# An antibody interface on ribosomal protein bS16

An aspartate stands where a short strand gives way to a helix in the small ribosomal subunit protein bS16. The site considered here spreads from this acidic residue along both elements and across a neighboring helix and turn. The binder is an antibody Fv.

Target sequence: MVTIRLARGGAKKRPFYQVVVTDSRNARDGRFIERVGFFNPIATGQAEALRLDLDRIEHWLGLGATVSDRVSSLIKDAKKAA

Starting binder: VH: QVQLVQSGAEVKKPGSSVKVSCKASGGAVNKFAVSWVRQAPGQGLEWMGWIFSRIDMTNYAQKFQGRVIITADESSNTAYMELNSLKSEDTAVYYCAKHMNGSDDGSELQPNAPFDIWGQGTMVTVSS VL: DIVLTQTPLSLPVSLGDQASISCRSSQSLVLIDGDNQLHWYLQKPGQSPKLLIYKASNRFSGVPDRFSGSGSGTDFTLKISRVEAEDLGVYFCSQTVTKSSFTFGAGTKLELK

Predicted starting complex, target first:
């Protein structure tokens, strides 16, 4: 199953999430097909909290990828900001 | 489990619009994609488009692009299909259909799924 | 658009017969995960379509085991091992390969001789 989901990056005390396309058949410890954005839950000031490549996300959805509930929420947020 | 109940039959004049409702029960409309499919009398099935309201995403068949608007209202748990500039060839039964999820709790959303639950259909007749 | 060609368009049977319906696609229906996005529905007279088989060969919940689906790529078959009266109606194949061009076959009417 190919899925668009969050992958935790960053340091233990400073969470940073990459938004990635993964194949569950090969999804082991951070392996992914493509990075399509990021989400920084601790962004402050003018630091960018959310960036999604919506064109790439739509591309993968059109090929049959699924999307996790967490990423679905972020996509909605990104579309409102556009 | 999930059930889809559609609004009643409508008779419309050419050039007008129709808005058909599809109320979900047994599940939240923002937890699955909804397609609209029509069937002219004595004919086959024609897909019109889908909505996945969780991500504010819609997709329309090219034939209907510019004439169809598919929406969903999470507060009333209802999806809608509006077809504008009606012609006599738009006379058909209109169905809403739920896309099958990869998970019962709706944690995985998949646009390329088959339609596992269908509404009862709404007859729309367009005549002068 | 992906064209689905069903044969035959009409299939007269006696109860207890084996029935076989073909669906051929103008292009491959395999998605990136290897699944064939070809599905079968039955529409009984006066009713909404009902899902029978999804992803070529998976029986949907509650569908009797006399229904089976097979095939891959472009050539797919629905078989009914012993037709019962409740099986009469119109069978449609459908594909869900691209989000903007879901299509249906023209239908096969399964009817009594």
């Amino acid at each position: 199953m190919v899925t668009i989901r969050l992958a935790r990056g960053g340091a233990k005390k400073r969470p940073f999430y990459q938004v990635v396309v993964t194949d569950s058949r090969n999804a082991r410890d951070g392996r992914f097909i493509e990075r399509v954005g990021f989400f920084n839950p601790i962004a402050t000031g003018q630091a960018e909290a959310l960036r999604l490549d919506l064109d790439r996300i739509e591309h993968w959805l059109g090929l049959g990828a699924t999307v996790s509930d967490r990423v679905s929420s972020l996509i909605k947020d990104a579309k409102k900001a556009a | 489990q999930v059930q889809l109940v559609q609004s009643g039959a409508e008779v419309k004049k050419p050039g007008s619009s129709v808005k058909v409702s599809c109320k979900a029960s047994g599940g939240a409309v923002n937890k699955f994609a909804v397609s609209w499919v029509r069937q002219a009398p004595g004919q086959g099935l024609e897909w019109m488009g889908w909505i996945f309201s969780r991500i504010d995403m819609t997709n329309y068949a090219q034939k209907f692009q510019g004439r169809v608007i598919i929406t969903a209202d999470e507060s009333s748990n209802t999806a809608y299909m509006e077809l504008n500039s009606l012609k006599s060839e738009d006379t058909a039964v209109y169905y809403c259909a739920k896309h099958m999820n990869g998970s019962d709790d709706g944690s995985e959303l998949q646009p390329n799924a088959p339609f596992d639950i269908w509404g009862q259909g709404t007859m729309v007749t367009v005549s002068s | 658009d992906i064209v689905l060609t069903q044969t035959p368009l009409s299939l007269p049977v006696s109860l207890g017969d084996q029935a076989s319906i073909s669906c051929r696609s103008s292009q491959s229906l395999v998605l990136i995960d290897g699944d064939n996005q070809l599905h079968w529905y039955l529409q009984k007279p006066g009713q909404s379509p009902k899902l029978l088989i999804y992803k070529a060969s998976n029986r949907f919940s509650g569908v009797p085991d006399r229904f089976s689906g097979s095939g891959s790529g472009t050539d797919f078959t629905l078989k009914i091992s012993r037709v019962e009266a409740e099986d009469l109606g119109v069978y449609f194949c459908s594909q869900t390969v691209t989000k903007s061009s879901f299509t249906f076959g023209a239908g096969t009417k399964l009817e009594l001789k």

All structures, and all gains, losses and ties in binding, are computed estimates rather than measurements. Numbering is sequential along each chain and follows no antibody scheme. Binder residues are marked heavy or light, and the rest belong to the target. Each mutant is compared with its parent, the best design up to that point.

## The light-chain rim and the heavy-chain loops

Light L31W alters a CDR-L1 leucine that only grazes target L63 and G64. The variant's predicted affinity is maintained, and the parent stays. The tryptophan lies against V2, L63, G64 and A65 and hydrogen-bonds to the L63 backbone. Heavy P111 gains contact with G64, but heavy D56 loses its backbone bond to K79, which may offset the gains.

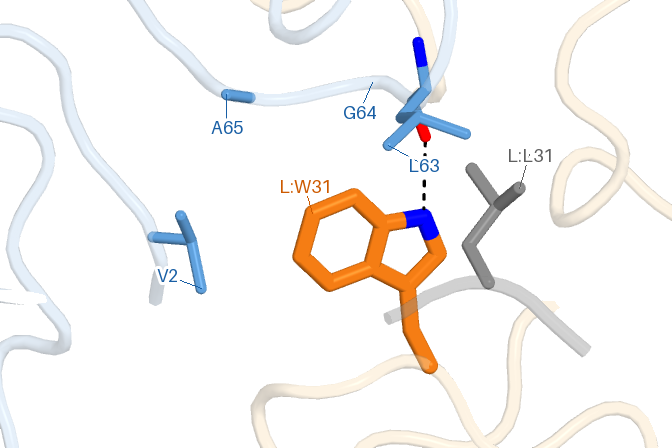
Light L31W beside target V2, L63, G64 and A65, with the old side chain gray, the new one orange and the target blue. Here and below, any dashes link polar atoms that lie close in one sampled model; the text follows the consensus of the predictions, so the two can differ.

Heavy S53D/S107G/N112D changes a serine with no lasting contact, a serine bonded backbone to backbone with target D69, and an asparagine resting on G64. With these swaps, binding is presumably reduced. The complex cannot be modelled reliably, so the cause is unresolved, though glycine could loosen CDR-H3.

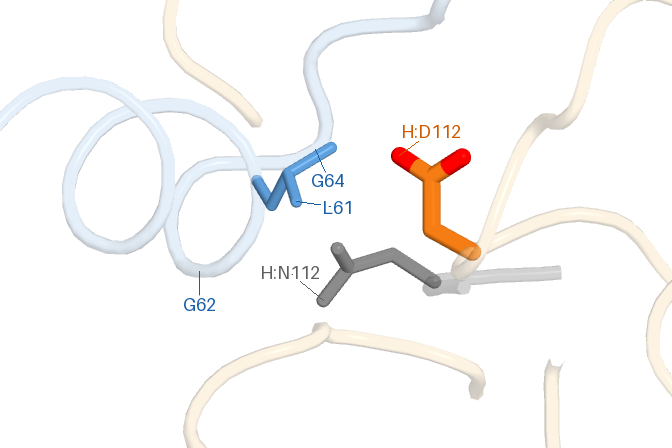
Heavy N112D near target L61, G62 and G64.

Heavy I55V/S107P with light D33L alters, respectively, the contact with target S72 and I75, the backbone link to D69 and a backbone bond to R25. These swaps are expected to leave a weaker binder. No dependable structure emerges. Proline lacks an amide hydrogen and could disturb backbone pairing, but its effect is not isolated.

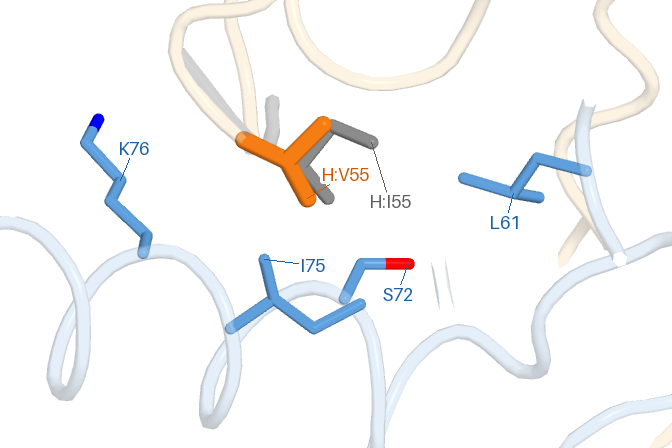
Heavy I55V among target L61, S72, I75 and K76.

Heavy K31G/E108K/P111K replaces a salt-bridge partner of target D69, a hydrogen-bond partner of T66 and a proline against L61. Predicted affinity decreases. The binder's placement is uncertain, and the lost lysine, the charge reversal and the new charge beside a leucine are all plausible causes.

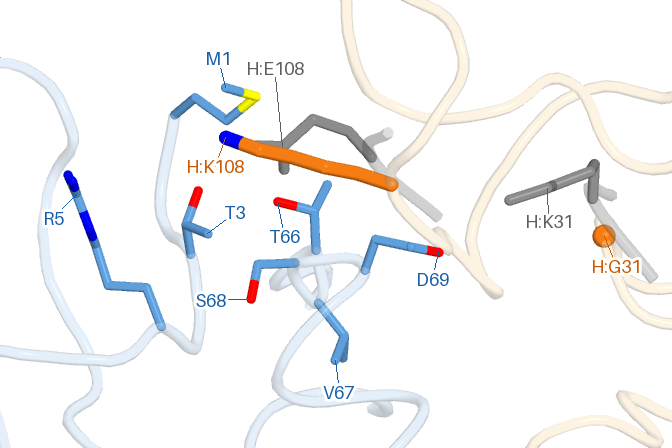
Heavy E108K and K31G with target M1, T3, R5 and T66 through D69.

Light L31F returns to the leucine that skims target L63 and G64. With phenylalanine here, binding is presumably reduced, and no trustworthy pose is found. Bulk alone is an unlikely reason, since tryptophan is tolerated. Phenylalanine cannot make tryptophan's hydrogen bond, which might otherwise pay for accommodating a ring.

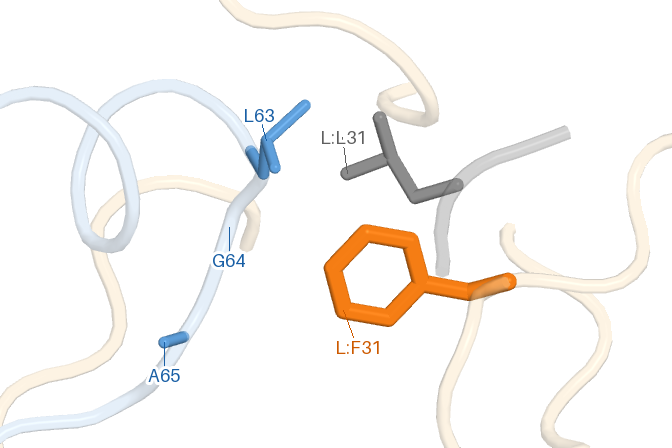
Light L31F beside target L63, G64 and A65.

## CDR-H3 along the target strand

Heavy Q110T shortens a side chain lying against target T66. The swap is predicted to make a stronger binder, and this mutant becomes the parent. Threonine keeps the T66 contact, while heavy N112 gains a bond to the L61 backbone, light L31 settles against G64 and heavy M57 leaves L61. Beta-branched residues favor extended backbones, so threonine may steady the loop beside the strand.

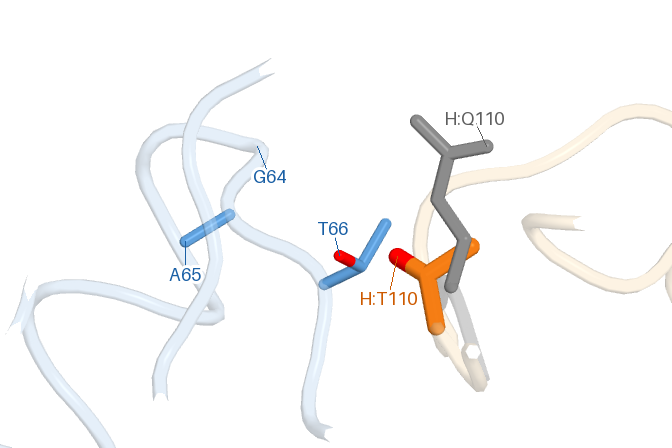
Heavy Q110T next to target G64, A65 and T66.

Heavy L109Y with light I32P/V97I changes a leucine backbone-paired with target V67, an isoleucine nestled against V2, W60 and L63, and a valine just reaching G62. Predicted affinity decreases sharply. There is no reliable structure to inspect, but proline could distort CDR-L1 and break its hydrophobic contacts.

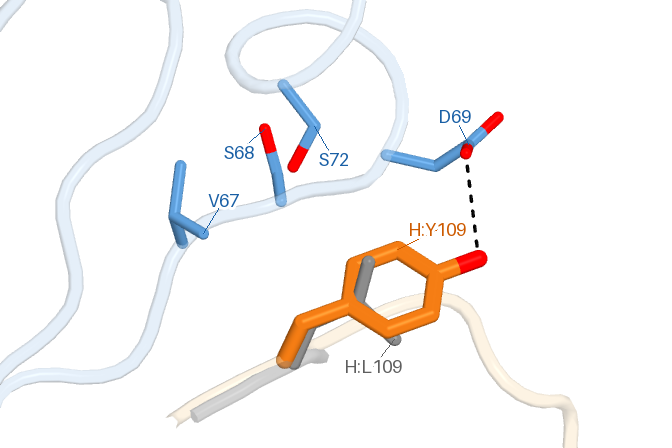
Heavy L109Y near target V67, S68, D69 and S72.

Heavy E108D/L109Y/P111I combines that tyrosine with swaps at a glutamate, which touches target M1 and bonds to T66, and a proline now only brushing L61. Binding is presumably enhanced, and the trio is carried forward. Heavy Y109 retains the V67 backbone pairing, lies against V67, D69 and S72, and hydrogen-bonds to D69. Heavy D108 makes only glancing contacts, and heavy I111 no steady ones. Tyrosine is thus the likeliest contributor, although it is not tested alone, and the previous mutant's loss probably arises in the light chain.

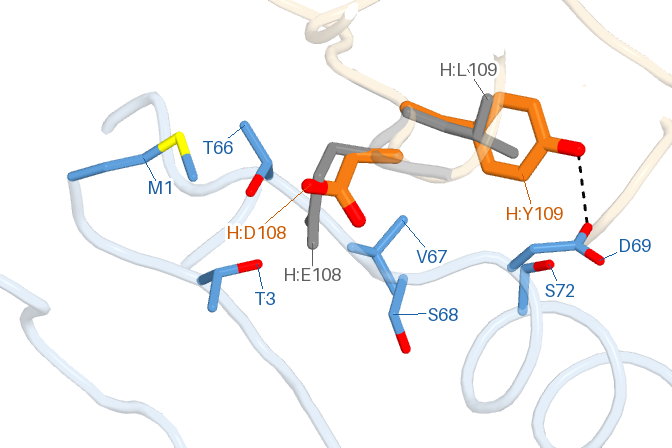
Heavy L109Y and E108D with target M1, T3, T66 through D69 and S72.

## The helix face and the glycine turn

Heavy R54K replaces a CDR-H2 arginine that forms a salt bridge with target D69, hydrogen-bonds to S72 and touches S72 and S73. The swap is expected to leave a weaker binder. Lysine preserves the salt bridge and both serine contacts but drops the S72 hydrogen bond, and light I32 loses a backbone bond to R25. In this parent, arginine's more versatile guanidinium group may be an advantage.

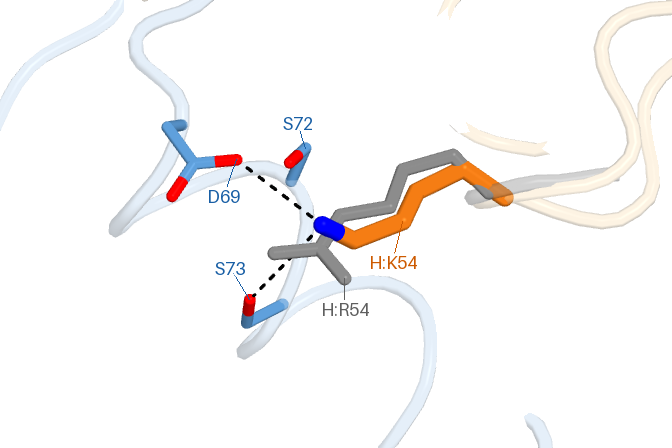
Heavy R54K facing target D69, S72 and S73.

Heavy N112F replaces an asparagine that here bonds to the backbone of target G62 and rests on G64. Predicted affinity falls steeply. The ring touches L61, G62 and G64, but the hydrogen bond disappears, and light L31 and light K99 lose hold of L63 and G62. This glycine-rich turn exposes its backbone and seems to suit a small polar partner better than a ring that crowds its neighbors.

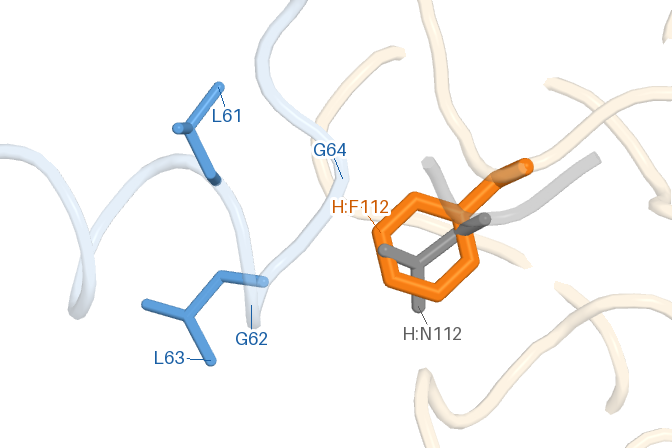
Heavy N112F against target L61, G62, L63 and G64.

Heavy I55L/P114A with light S100D alters an isoleucine that touches target S72 and I75 and bonds through its backbone to K79, plus two residues without lasting contacts. Binding is presumably maintained, and the parent is kept. Leucine preserves these interactions and also reaches V67, while the other two positions remain unengaged. Either aliphatic shape appears to fit this patch.

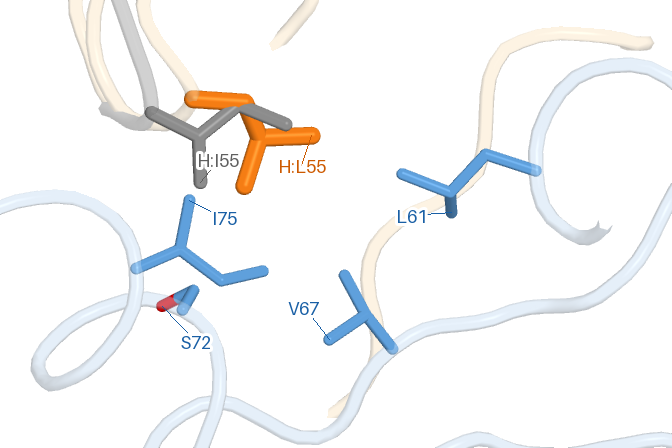
Heavy I55L among target L61, V67, S72 and I75.

Heavy R54K/I55L/N112F combines swaps at the partners of target D69, I75 and the glycine turn. Together they are predicted to leave a much weaker binder. The pose is unresolved, but the result agrees with the separate losses from heavy R54K and N112F.

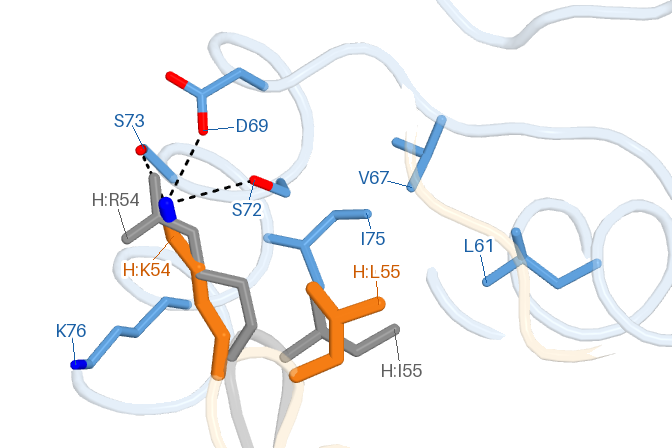
Heavy R54K and I55L with target L61, V67, D69, S72, S73, I75 and K76.

Heavy D56T replaces an aspartate with a salt bridge to target K76 and a backbone bond to K79. Predicted affinity is maintained, so the parent stays. Threonine gives up the salt bridge, keeps the backbone bond and leans against K79. The ion pair may be worth little, as is common for exposed ones, or the new contact may compensate.

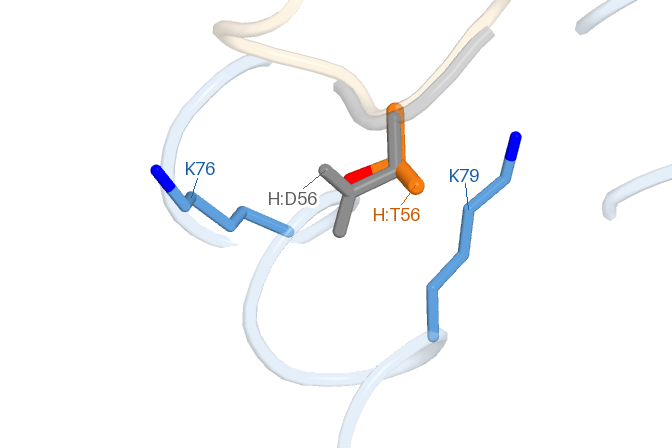
Heavy D56T beside target K76 and K79.

Heavy R54K/D108E/A113G changes the arginine engaging target D69, S72 and S73, the aspartate loosely adjoining M1 and the strand, and an alanine with no steady contact. Binding is presumably enhanced, and this mutant becomes the parent. Heavy K54 holds D69 and touches S72, heavy E108 regains its T66 hydrogen bond, and light I32 picks up G64. Heavy G113 stays unengaged. Since heavy R54K alone is unfavorable, the gain probably reflects glutamate's longer reach, glycine's freedom to adjust the loop, or both.

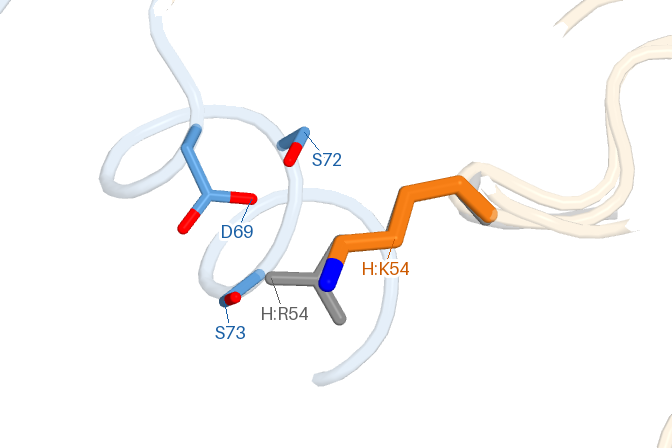
Heavy R54K with target D69, S72 and S73.

Heavy K54S shortens the lysine that pairs with target D69 and touches S72. The swap is expected to leave a weaker binder. Serine only brushes S72 and K76, the salt bridge to D69 is gone, and heavy D56 trades its K76 salt bridge for contact with K79. A long, positive side chain seems necessary to reach the aspartate.

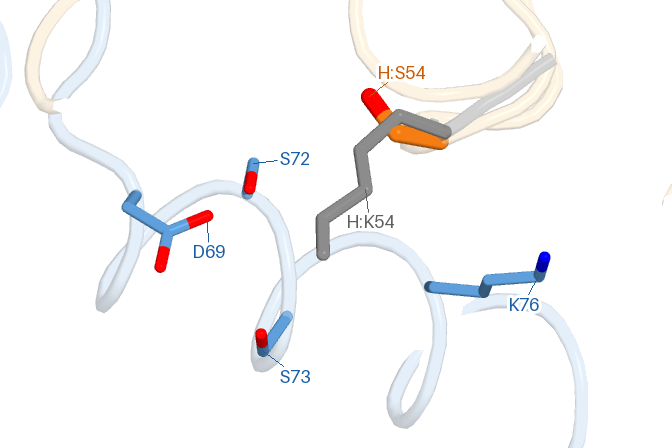
Heavy K54S near target D69, S72, S73 and K76.

## Backbone and side-chain contacts around the site

Heavy S107H alters the serine whose backbone pairs with that of target D69. Predicted affinity is maintained, and the parent is unchanged. Histidine makes the same bond and adds nothing, suggesting that this position works mainly through its main chain.

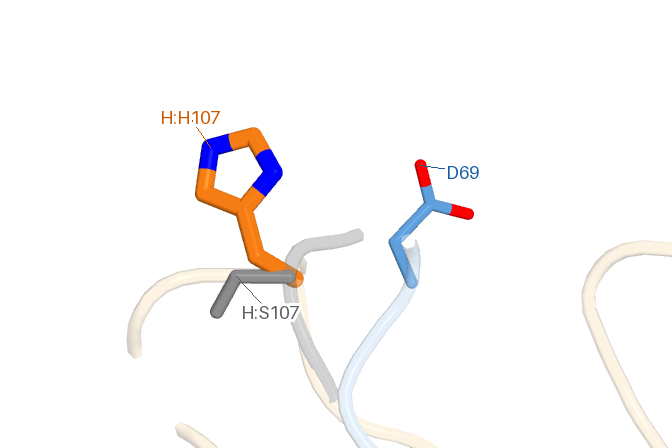
Heavy S107H beside target D69.

Light L31R/I32L/V97L changes a leucine on target L63, an isoleucine against V2, W60, L63, G64 and A65, and a valine at the fringe of G62. Binding is presumably reduced. Light R31 bonds to the G64 backbone and light L97 remains marginal, but light L32 leaves the hydrophobic patch and merely grazes R25. That departure probably explains the loss, whether leucine's shape or the adjacent arginine drives it.

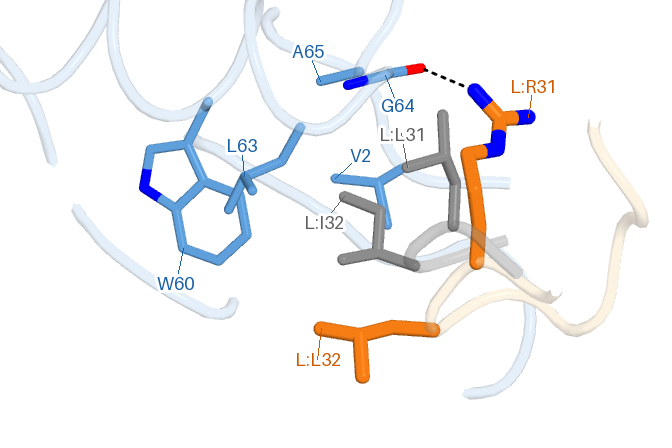
Light I32L and L31R with target V2, W60, L63, G64 and A65.

Heavy D56Y/S107Y/Y109F alters the aspartate engaging target K76 and K79, the serine backbone-paired with D69, and the tyrosine hydrogen-bonded to D69. These swaps are predicted to leave a weaker binder. All three positions keep their backbone bonds, and phenylalanine keeps the ring contacts. However, the K76 salt bridge and the side-chain bond to D69 vanish, as does a backbone bond from heavy S53 to K76. Because heavy positions 56 and 107 tolerate other swaps, the missing hydroxyl is a reasonable suspect, though the new tyrosines may contribute.

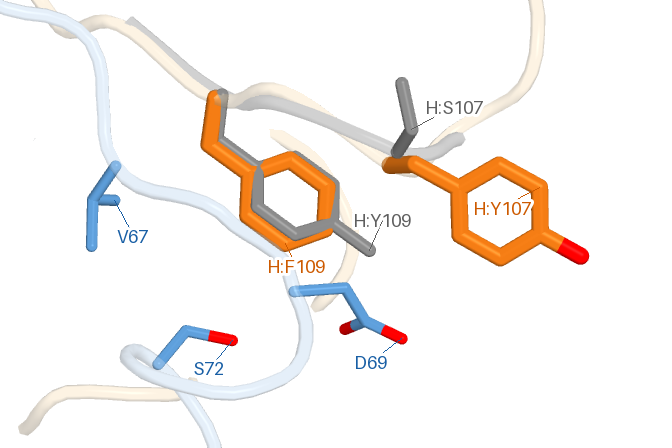
Heavy Y109F and S107Y with target V67, D69 and S72.

## What bS16 asks of a binder

The best design carries heavy R54K/L109Y/Q110T/P111I/A113G with the original light chain. It is predicted to bind far better than the starting Fv, and its interface is modelled with confidence.

Final binder: VH: QVQLVQSGAEVKKPGSSVKVSCKASGGAVNKFAVSWVRQAPGQGLEWMGWIFSKIDMTNYAQKFQGRVIITADESSNTAYMELNSLKSEDTAVYYCAKHMNGSDDGSEYTINGPFDIWGQGTMVTVSS VL: DIVLTQTPLSLPVSLGDQASISCRSSQSLVLIDGDNQLHWYLQKPGQSPKLLIYKASNRFSGVPDRFSGSGSGTDFTLKISRVEAEDLGVYFCSQTVTKSSFTFGAGTKLELK

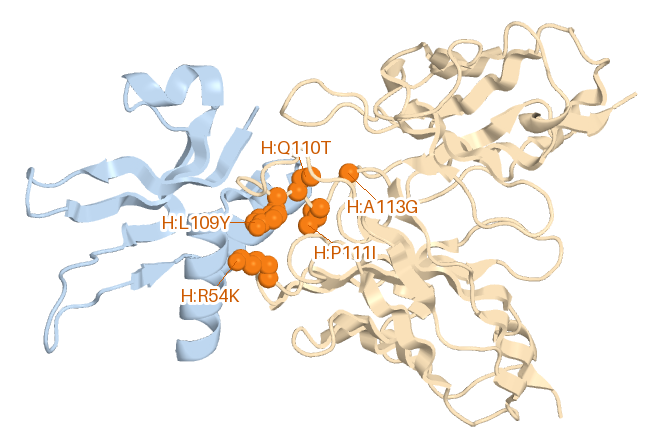
The final complex, with the target pale blue, the binder pale orange and side chains that differ from the start as orange spheres.

The predictions favor a binder that surrounds target D69, with positive side chains at heavy 31 and 54 and a tyrosine at heavy 109 offering both ring and hydroxyl. Along the strand, they favor backbone pairing from heavy 107 and 109, a glutamate at heavy 108 to reach T66, and threonine at heavy 110. The glycine turn suits a small polar residue such as asparagine at heavy 112. The hydrophobic patches suit isoleucine at light 32, against V2, W60 and L63, and isoleucine or leucine at heavy 55, against I75.

There is latitude at heavy 56, which accepts threonine, and heavy 107, which accepts histidine. The predictions disfavor phenylalanine at heavy 112 or light 31 and a short, neutral residue at heavy 54. Less directly, they caution against proline or glycine at heavy 107 and any swap that pulls light 32 from its patch.